# Editing a nanobody against phosphopantetheine adenylyltransferase

The target is bacterial phosphopantetheine adenylyltransferase.

Target sequence: MKVAVFAGSFDPFTLGHEDIVEQALHVFDRLVIGVGQSSSKRPLFSDEERVEIIQDIYKDRPEISVKAFAGLVVDFARKENATCLVRGLRTEADFSYEMPMAMTNHKISPEIQTVFFPTKSQFAYVSSSLVKELSVHGGDVSSFVPPMVVARMSQKNS

Starting nanobody, numbered sequentially: QVQLVESGGGLVQAGGSLRLSCAASGIIFIDYDMAWYRQDPGKQRALVARIFVGGYIIYDDSVKGRFTISRDNAKNTVHLQMNSLKPEDTAVYYCNARLHQYEVDYWGQGTQVTVSS

The two are predicted to dock like this:
């Protein structure tokens, strides 16, 4: 039984994140999606809303669980009996940013490995930042996020 | 060491044009979303335009049709062509580089644009 954690702010959850979840499940038996605190001063969705949205996306997938967490991601992974952290990489700059964090996490908890999955080319330029800015300016986000996210954004804006 | 250096600001008549340039060093430029922000006296910085990795572009409604953002990945530069300038466009303009998913921002020193009536 191989369990991994995919952690992030997910504000909002995007098609790029969805792709990483599916790639991870080719390798791992279960995936815990950990919703951390948003770094944004103006998050699109509350912590609770982000968990609810992702839970609804994956409601028919028993191999996927979705939980909020605070504090160190390695402590969360340990609580969930995960041995790996999953991250997506799009670019060389992403790797340069991610590698020091992965090395720090491994030093803190040597039993937990970080696994990187490459983002598929059609999602390489999808980001939560792009989605937020499109939404603020009335742009169509349907090419960048799952349908449940579109629906929840429409409710927020109406 | 990341540096963003703006140029091209100045004084111009209403209806005139300016072209701002920002030269970036110390980042993997093609992997960053590049933007122009402006700051009116006593207000927070506001987005004017952003050009995302992959070429998608967003403009603030107040500048749509008048301003054009572009990037030259070979020269590590981003530009803002500002046409049909209005006195309301008077502000300090800042170059911004963002590694989008991490909300890591770098800022230039700013360049003054003054539009006289």
């Amino acid at each position: 039984m191989k369990v991994a954690v995919f952690a992030g702010s997910f504000d909002p959850f995007t098609l790029g994140h969805e792709d990483i979840v599916e790639q991870a499940l080719h390798v791992f038996d279960r995936l815990v999606i950990g919703v951390g605190q948003s770094s944004s001063k103006r998050p699109l969705f509350s912590d609770e809303e982000r968990v609810e949205i992702i839970q609804d996306i994956y409601k028919d997938r028993p191999e996927i669980s979705v939980k909020a967490f605070a504090g160190l991601v390695v402590d969360f992974a340990r609580k969930e009996n995960a041995t790996c952290l999953v991250r997506g990489l799009r670019t060389e700059a992403d790797f340069s940013y991610e590698m020091p964090m992965a090395m720090t996490n491994h030093k803190i908890s040597p039993e937990i490995q970080t696994v990187f999955f490459p983002t598929k080319s059609q999602f390489a330029y999808v980001s939560s930042s792009l989605v937020k800015e499109l939404s603020v300016h009335g742009g169509d986000v349907s090419s960048f996020v799952p349908p449940m996210v579109v629906a929840r954004m429409s409710q927020k804006n109406s | 060491q990341v540096q963003l250096v703006e140029s091209g600001g100045g004084l111009v008549q209403a209806g005139g044009s300016l072209r701002l340039s920002c030269a970036a060093s110390g980042i993997i430029f093609i992997d960053y979303d590049m933007a122009w922000y402006r700051q009116d006296p006593g207000k927070q910085r506001a987005l004017v335009a952003r050009i995302f990795v992959g070429g998608y572009i967003i403009y603030d409604d107040s500048v749509k049709g008048r301003f054009t953002i572009s990037r030259d990945n070979a020269k590590n530069t981003v530009h803002l062509q500002m046409n049909s300038l209005k006195p309301e466009d008077t502000a300090v303009y800042y170059c911004n580089a963002r590694l989008h998913q991490y909300e890591v921002d770098y800022w230039g020193q700013g360049t003054q644009v003054t539009v006289s009536s």

All structures and binding outcomes here are computed predictions, not measurements.

## Candidate 1

The binder's edits are tyrosine 59 to arginine and leucine 99 to glutamine. Tyr59 grazes target His137, while Leu99 rests against target Ala93 and Tyr97. Is this a downgrade from the starting design?

Result: Yes, a large predicted downgrade, and the edits are dropped. No reliable pose emerges. Polar glutamine may suit Leu99's nonpolar patch poorly, though either edit could be responsible.

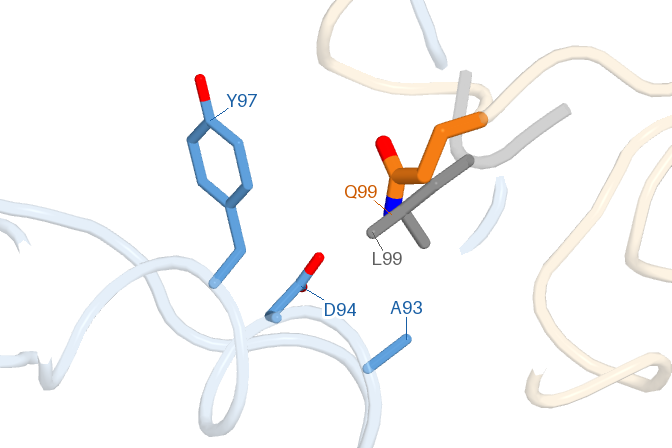
Leucine 99 to glutamine, old side chain gray and new orange, with target Ala93, Asp94 and Tyr97 in blue. The close-ups each come from a single predicted structure, whose polar contacts are dashed; some don't hold up in repeat predictions, and the text doesn't count them.

## Candidate 2

Binder Ile57 has no steady target contact. After isoleucine 57 to threonine, does the nanobody bind more or less avidly?

Result: Less avidly, the prediction suggests, so Ile57 stays. The pose becomes uncertain, and the contacts do not explain why.

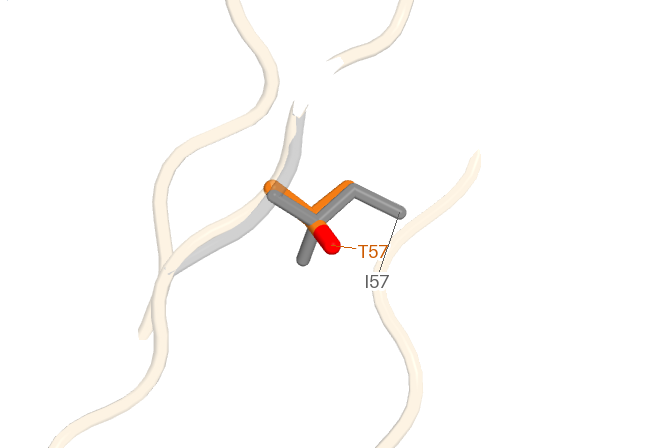
Isoleucine 57 to threonine, with no target residue near enough to draw.

## Candidate 3

Binder Ile58 lies against target Glu133, Leu134 and His137, the last of which Tyr59 brushes. With isoleucine 58 to arginine and tyrosine 59 to leucine, would the binder lose grip?

Result: Yes, its modelled grip loosens greatly, and neither edit is kept. It finds no dependable pose. Long, charged arginine may fit this helix poorly, but its effect is not isolated.

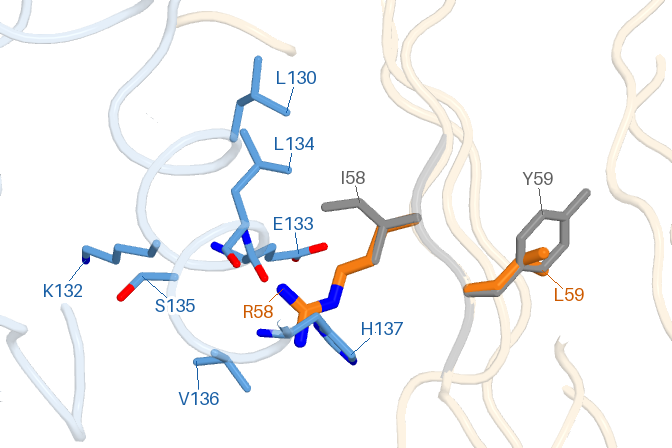
Isoleucine 58 to arginine and tyrosine 59 to leucine, overlaid on the earlier pose beside target Glu133, Leu134 and His137.

## Candidate 4

Binder Asp31 touches target Thr91 and Ala93 and hydrogen-bonds to the Glu92 and Ala93 backbone. His100 hydrogen-bonds to target Arg90 and touches Ser127 and Ser129. Is the binder worse after aspartate 31 to glutamine and histidine 100 to methionine?

Result: Yes, it is predicted to bind far worse, and both edits are discarded. It cannot be placed confidently. Aspartate's bonds at the start of a target helix may be missed, though the pair obscures the cause.

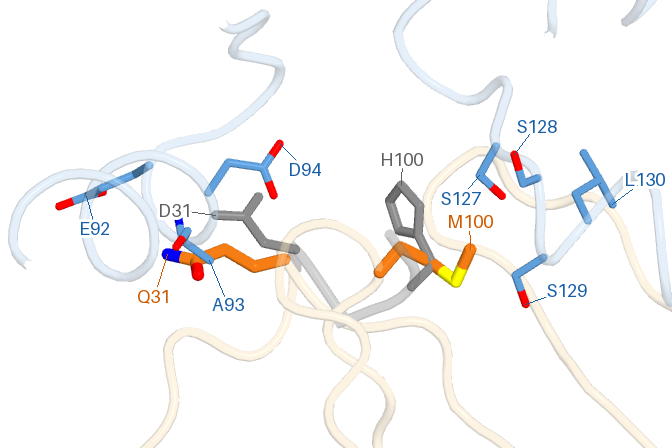
Aspartate 31 to glutamine and histidine 100 to methionine, overlaid on the earlier pose near target Glu92, Ala93 and Ser127.

## Candidate 5

Binder Arg50 forms a salt bridge with target Glu133, and Tyr56 covers target Leu130 and Leu134. Do arginine 50 to tryptophan and tyrosine 56 to lysine push affinity up or down?

Result: Down, as computed, so the starting design stands. No convincing pose appears. Losing a charge pair and bringing a charge to the leucines could both hurt.

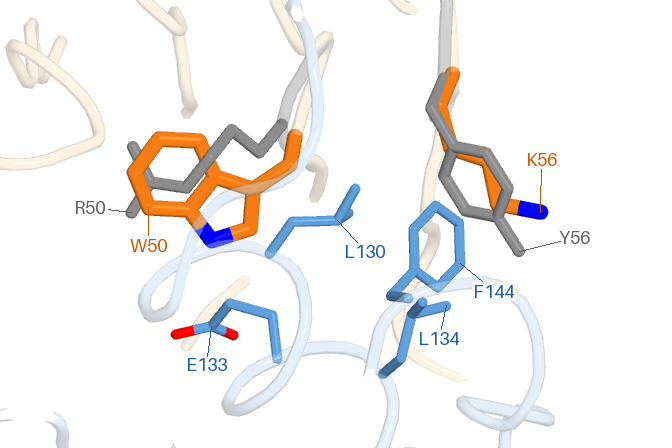
Arginine 50 to tryptophan and tyrosine 56 to lysine, with target Leu130, Glu133 and Leu134.

## Candidate 6

Binder Ile28 leans on target Glu92 and Ala93, and Leu99 on target Ala93 and Tyr97. Do isoleucine 28 to glycine and leucine 99 to asparagine amount to a downgrade?

Result: Yes, a large predicted downgrade, and neither is retained. The pose is unresolved, plausibly because both edits strip nonpolar contact from the same target helix.

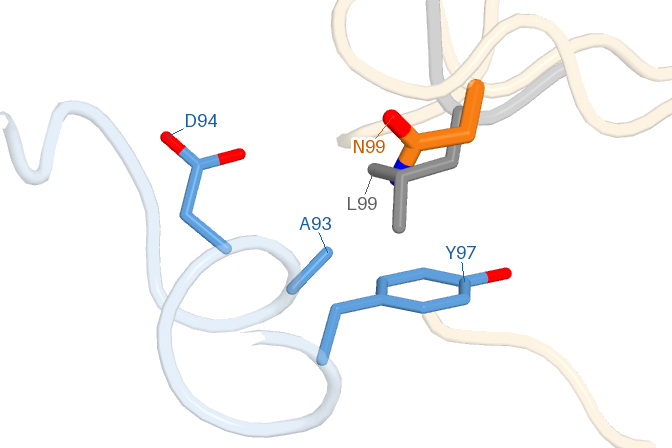
Leucine 99 to asparagine, with target Ala93, Asp94 and Tyr97.

## Candidate 7

Binder Gly55 makes no lasting contact, and Gln101 only just reaches target Arg90. After glycine 55 to asparagine and glutamine 101 to aspartate, is binding more or less avid?

Result: Far more avid in the prediction, and both edits enter the best design so far. Asp101 forms a salt bridge with target Arg90, while Asn55 has no steady partner. The charge pair is a plausible reason, although neither edit is tested alone.

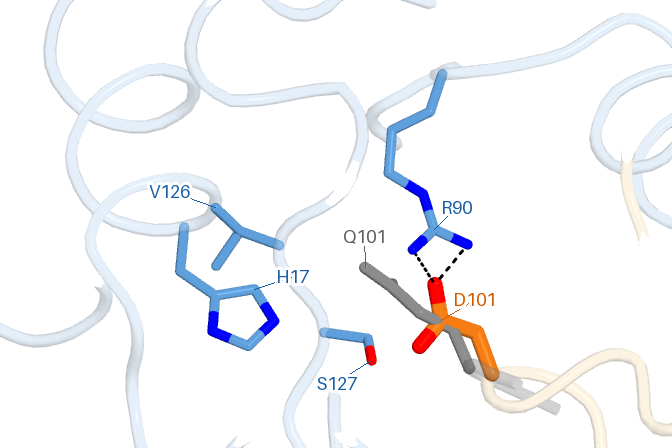
Glutamine 101 to aspartate, with target His17, Arg90, Val126 and Ser127.

## Candidate 8

Binder Gly54 and Tyr59 lightly touch target Tyr125 and His137, respectively. Would glycine 54 to alanine and tyrosine 59 to glutamate cost the binder grip?

Result: Yes, its grip is expected to loosen, so both are dropped. Ala54 settles against target Tyr125, Glu59 still grazes His137, and binder Glu103 loses a hydrogen bond to target Ser39. The binder loop may need glycine's flexibility, but the cause is uncertain.

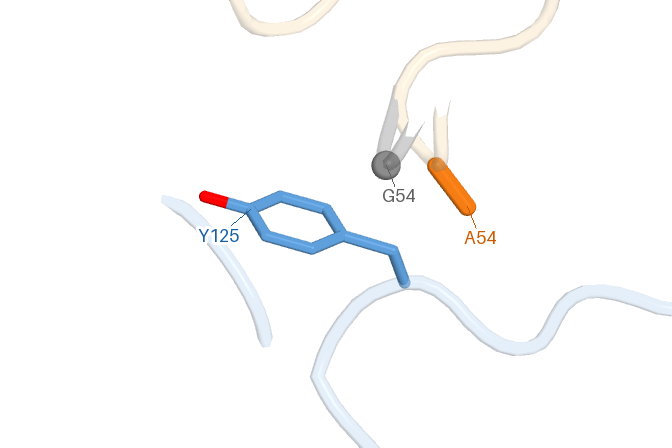
Glycine 54 to alanine, with target Tyr125.

## Candidate 9

Binder Ile30 has no regular partner, while Val53 sits against target Tyr125. After isoleucine 30 to lysine and valine 53 to isoleucine, is the binder worse than the best design so far?

Result: No, it is predicted to bind better, and both edits carry forward. Lys30 forms a salt bridge with target Glu92, though binder Asp31 now lies near that like-charged glutamate. Ile53 keeps the Tyr125 contact. Either the added charge or the larger nonpolar side chain could help.

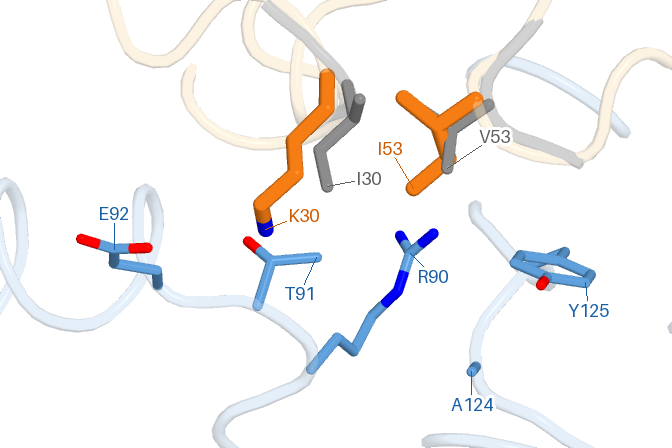
Isoleucine 30 to lysine and valine 53 to isoleucine, with target Glu92 and Tyr125.

## Candidate 10

Binder Phe52 presses on target Leu130 and Glu133, and Tyr56 on target Leu130 and Leu134. Which way do phenylalanine 52 to glycine and tyrosine 56 to phenylalanine move affinity?

Result: Down, by prediction, and neither is kept. Gly52 has no steady contact, and binder Lys30 loses its salt bridge. Phe56 adds target Phe144, binder Leu47 meets target Glu133 and His137, and binder His100 hydrogen-bonds to target Ser127. These gains perhaps cannot replace the missing ring.

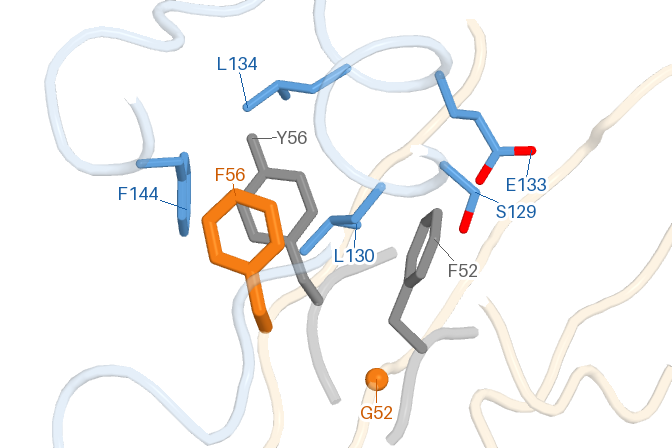
Phenylalanine 52 to glycine and tyrosine 56 to phenylalanine, with target Leu130, Glu133 and Phe144.

## Candidate 11

Binder Arg50 pairs with target Glu133, and Ile53 rests on target Tyr125. Should arginine 50 to histidine with isoleucine 53 to glutamate count as a downgrade?

Result: Yes, a severe computed downgrade, and both are discarded. There is no trustworthy pose. Shorter, mostly neutral histidine probably cannot sustain the salt bridge, and glutamate may suit the aromatic neighbour poorly.

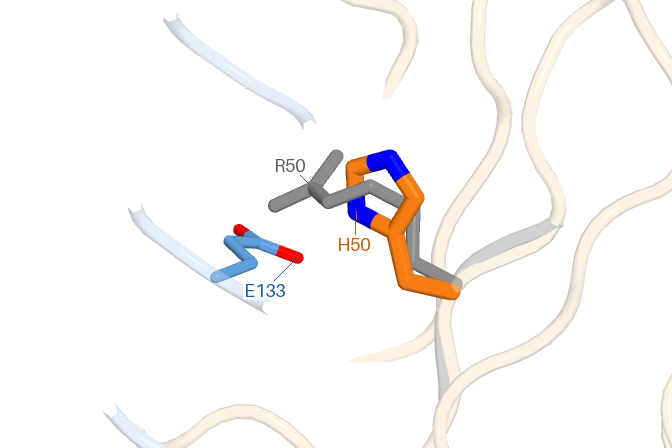
Arginine 50 to histidine, overlaid on the earlier pose beside target Glu133.

## Candidate 12

Binder Ile58 contacts target Glu133, Leu134 and His137. After isoleucine 58 to valine, does the nanobody bind more or less avidly?

Result: Apparently neither; predicted binding looks unchanged, and Ile58 stays. Val58 reaches the same residues, and binder Phe52 picks up target Ser129. A smaller branched side chain seems sufficient.

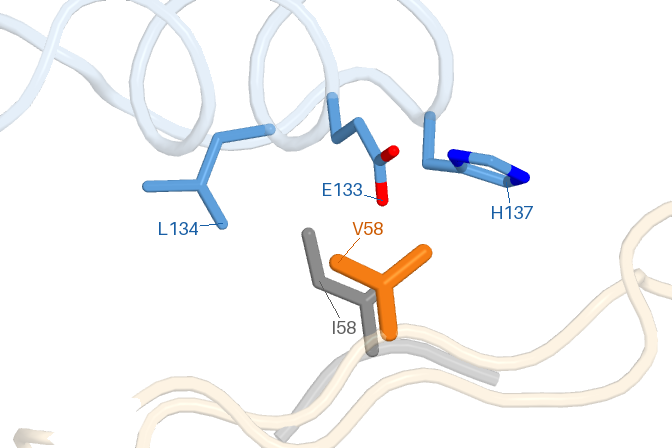
Isoleucine 58 to valine, with target Glu133, Leu134 and His137.

## Candidate 13

Binder Gly54 skims target Tyr125. With glycine 54 to methionine, would the binder lose grip?

Result: Yes, its modelled grip loosens sharply, so Gly54 remains. The binder adopts a different pose, with Met54 against target Thr104, Lys107 and Ile108. The original arrangement may not accommodate a side chain here.

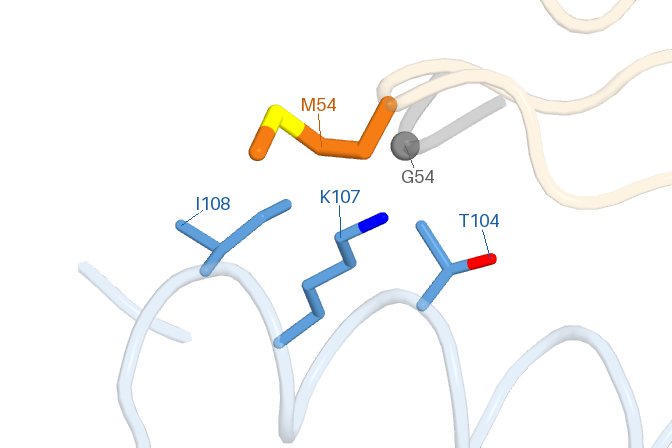
Glycine 54 to methionine, the old binder overlaid on the new pose, with target Thr104, Lys107 and Ile108.

## Candidate 14

Binder Val104 lies against target Tyr97. Is the binder worse after valine 104 to leucine?

Result: No, it is predicted to bind about the same, and Val104 stays. Leu104 also meets Tyr97, suggesting that either aliphatic side chain serves this ring.

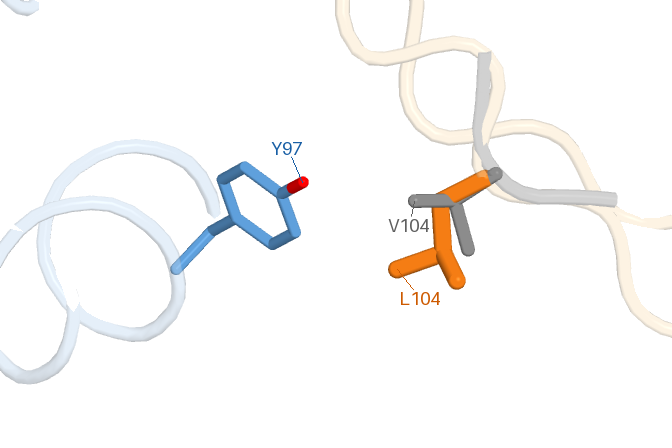
Valine 104 to leucine, with target Tyr97.

## Candidate 15

Binder Ile28 touches target Glu92 and Ala93, and Tyr56 touches target Leu130 and Leu134. Do isoleucine 28 to valine and tyrosine 56 to phenylalanine push affinity up or down?

Result: Neither direction, as computed, and the edits are not adopted. Val28 keeps only Glu92, Phe56 keeps both leucines, and binder Lys30 loses its salt bridge. That bridge and the tyrosine hydroxyl both seem dispensable here.

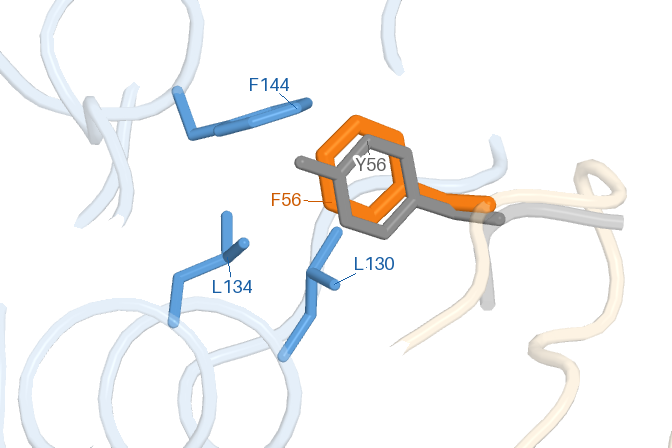
Tyrosine 56 to phenylalanine, with target Leu130, Leu134 and Phe144.

## Candidate 16

Binder Ile28 sits on target Glu92 and Ala93, while Arg98 forms a salt bridge with target Glu133. Are isoleucine 28 to lysine and arginine 98 to isoleucine a downgrade?

Result: Yes, a large predicted downgrade, and both are dropped. Lys28 pairs with target Glu92 as binder Lys30 lets go, and Ile98 has no steady contact. One bridge is merely exchanged while another disappears, which may explain the decline.

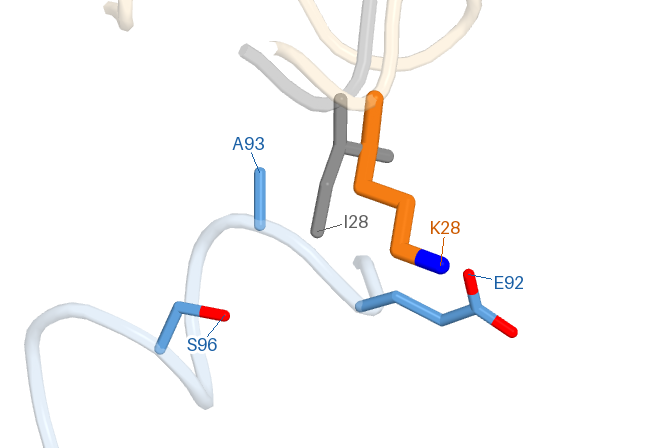
Isoleucine 28 to lysine, with target Glu92, Ala93 and Ser96.

## Candidate 17

Binder His100 hydrogen-bonds to target Arg90 and lies against both it and Ser127. After histidine 100 to alanine, is binding more or less avid?

Result: More avid, the prediction suggests, and Ala100 joins the best design so far. It hydrogen-bonds to Arg90 through its backbone. Removing the ring may give neighbouring binder Asp101 more room.

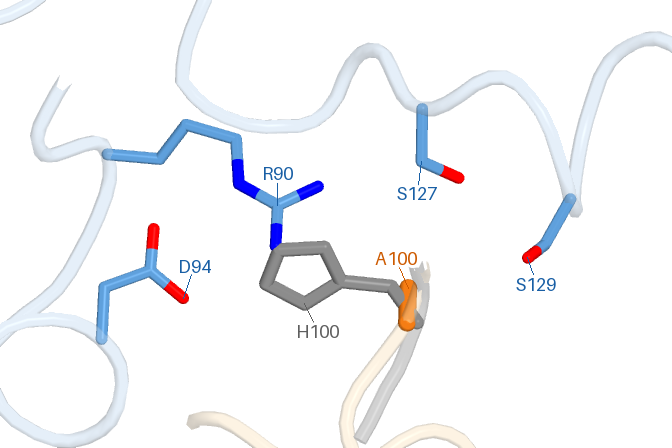
Histidine 100 to alanine, with target Arg90, Asp94, Ser127 and Ser129.

## Candidate 18

Binder Tyr59 makes glancing contact with target His137. Would tyrosine 59 to lysine loosen the binder's grip?

Result: No, its expected grip is about the same, and Tyr59 stays. Lys59 also just reaches His137, and binder Glu103 loses its hydrogen bond to target Ser39. Both that bond and position 59 appear peripheral.

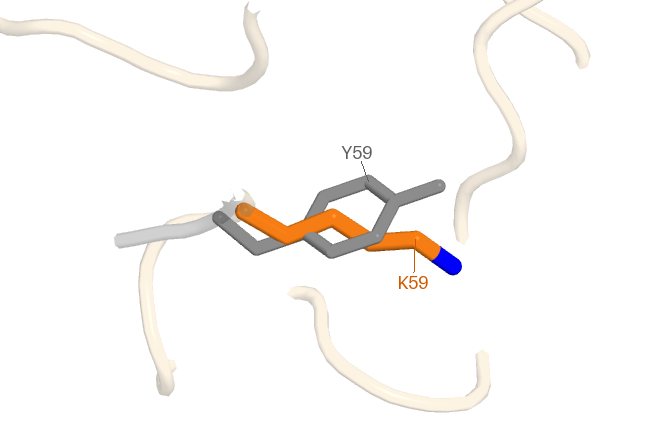
Tyrosine 59 to lysine, with no target residue near enough to draw.

## What does this target want from a binder?

The best design overall: QVQLVESGGGLVQAGGSLRLSCAASGIIFKDYDMAWYRQDPGKQRALVARIFIGNYIIYDDSVKGRFTISRDNAKNTVHLQMNSLKPEDTAVYYCNARLADYEVDYWGQGTQVTVSS

It carries Lys30, Ile53, Asn55, Ala100 and Asp101, and is predicted to bind far better than the start, with a confident interface.

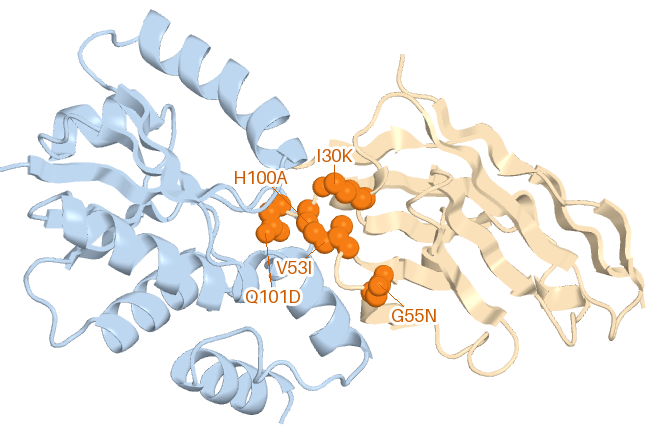
The final complex, target pale blue and binder pale orange, with side chains changed from the start as orange spheres.

The predictions favor complementary charges: binder Arg50 and Arg98 at target Glu133, and binder Asp101 at target Arg90. Asp101 also hydrogen-bonds to target Ser128 and Ser129, and beside it small alanine is preferred to histidine. The Lys30 salt bridge looks optional and is not among the final contacts.

They also favor nonpolar cover. Binder Phe52, an aromatic ring at 56 and a branched aliphatic residue at 58 line the target helix from Leu130 to His137. Binder Ile53 meets target Tyr125, while Ile28, Leu99 and Val104 follow the target helix bearing Ala93 and Tyr97. There, binder Asp31 hydrogen-bonds to the backbone, and Tyr102, never edited, to target Glu98.

Conservative swaps at binder positions 28, 56, 58 and 104 appear tolerated. The predictions disfavor replacing Gly54 or putting threonine at 57. They also disfavor removing Arg50, Arg98 or the Phe52 ring, and making the nonpolar contacts polar, though those lessons rest on paired edits.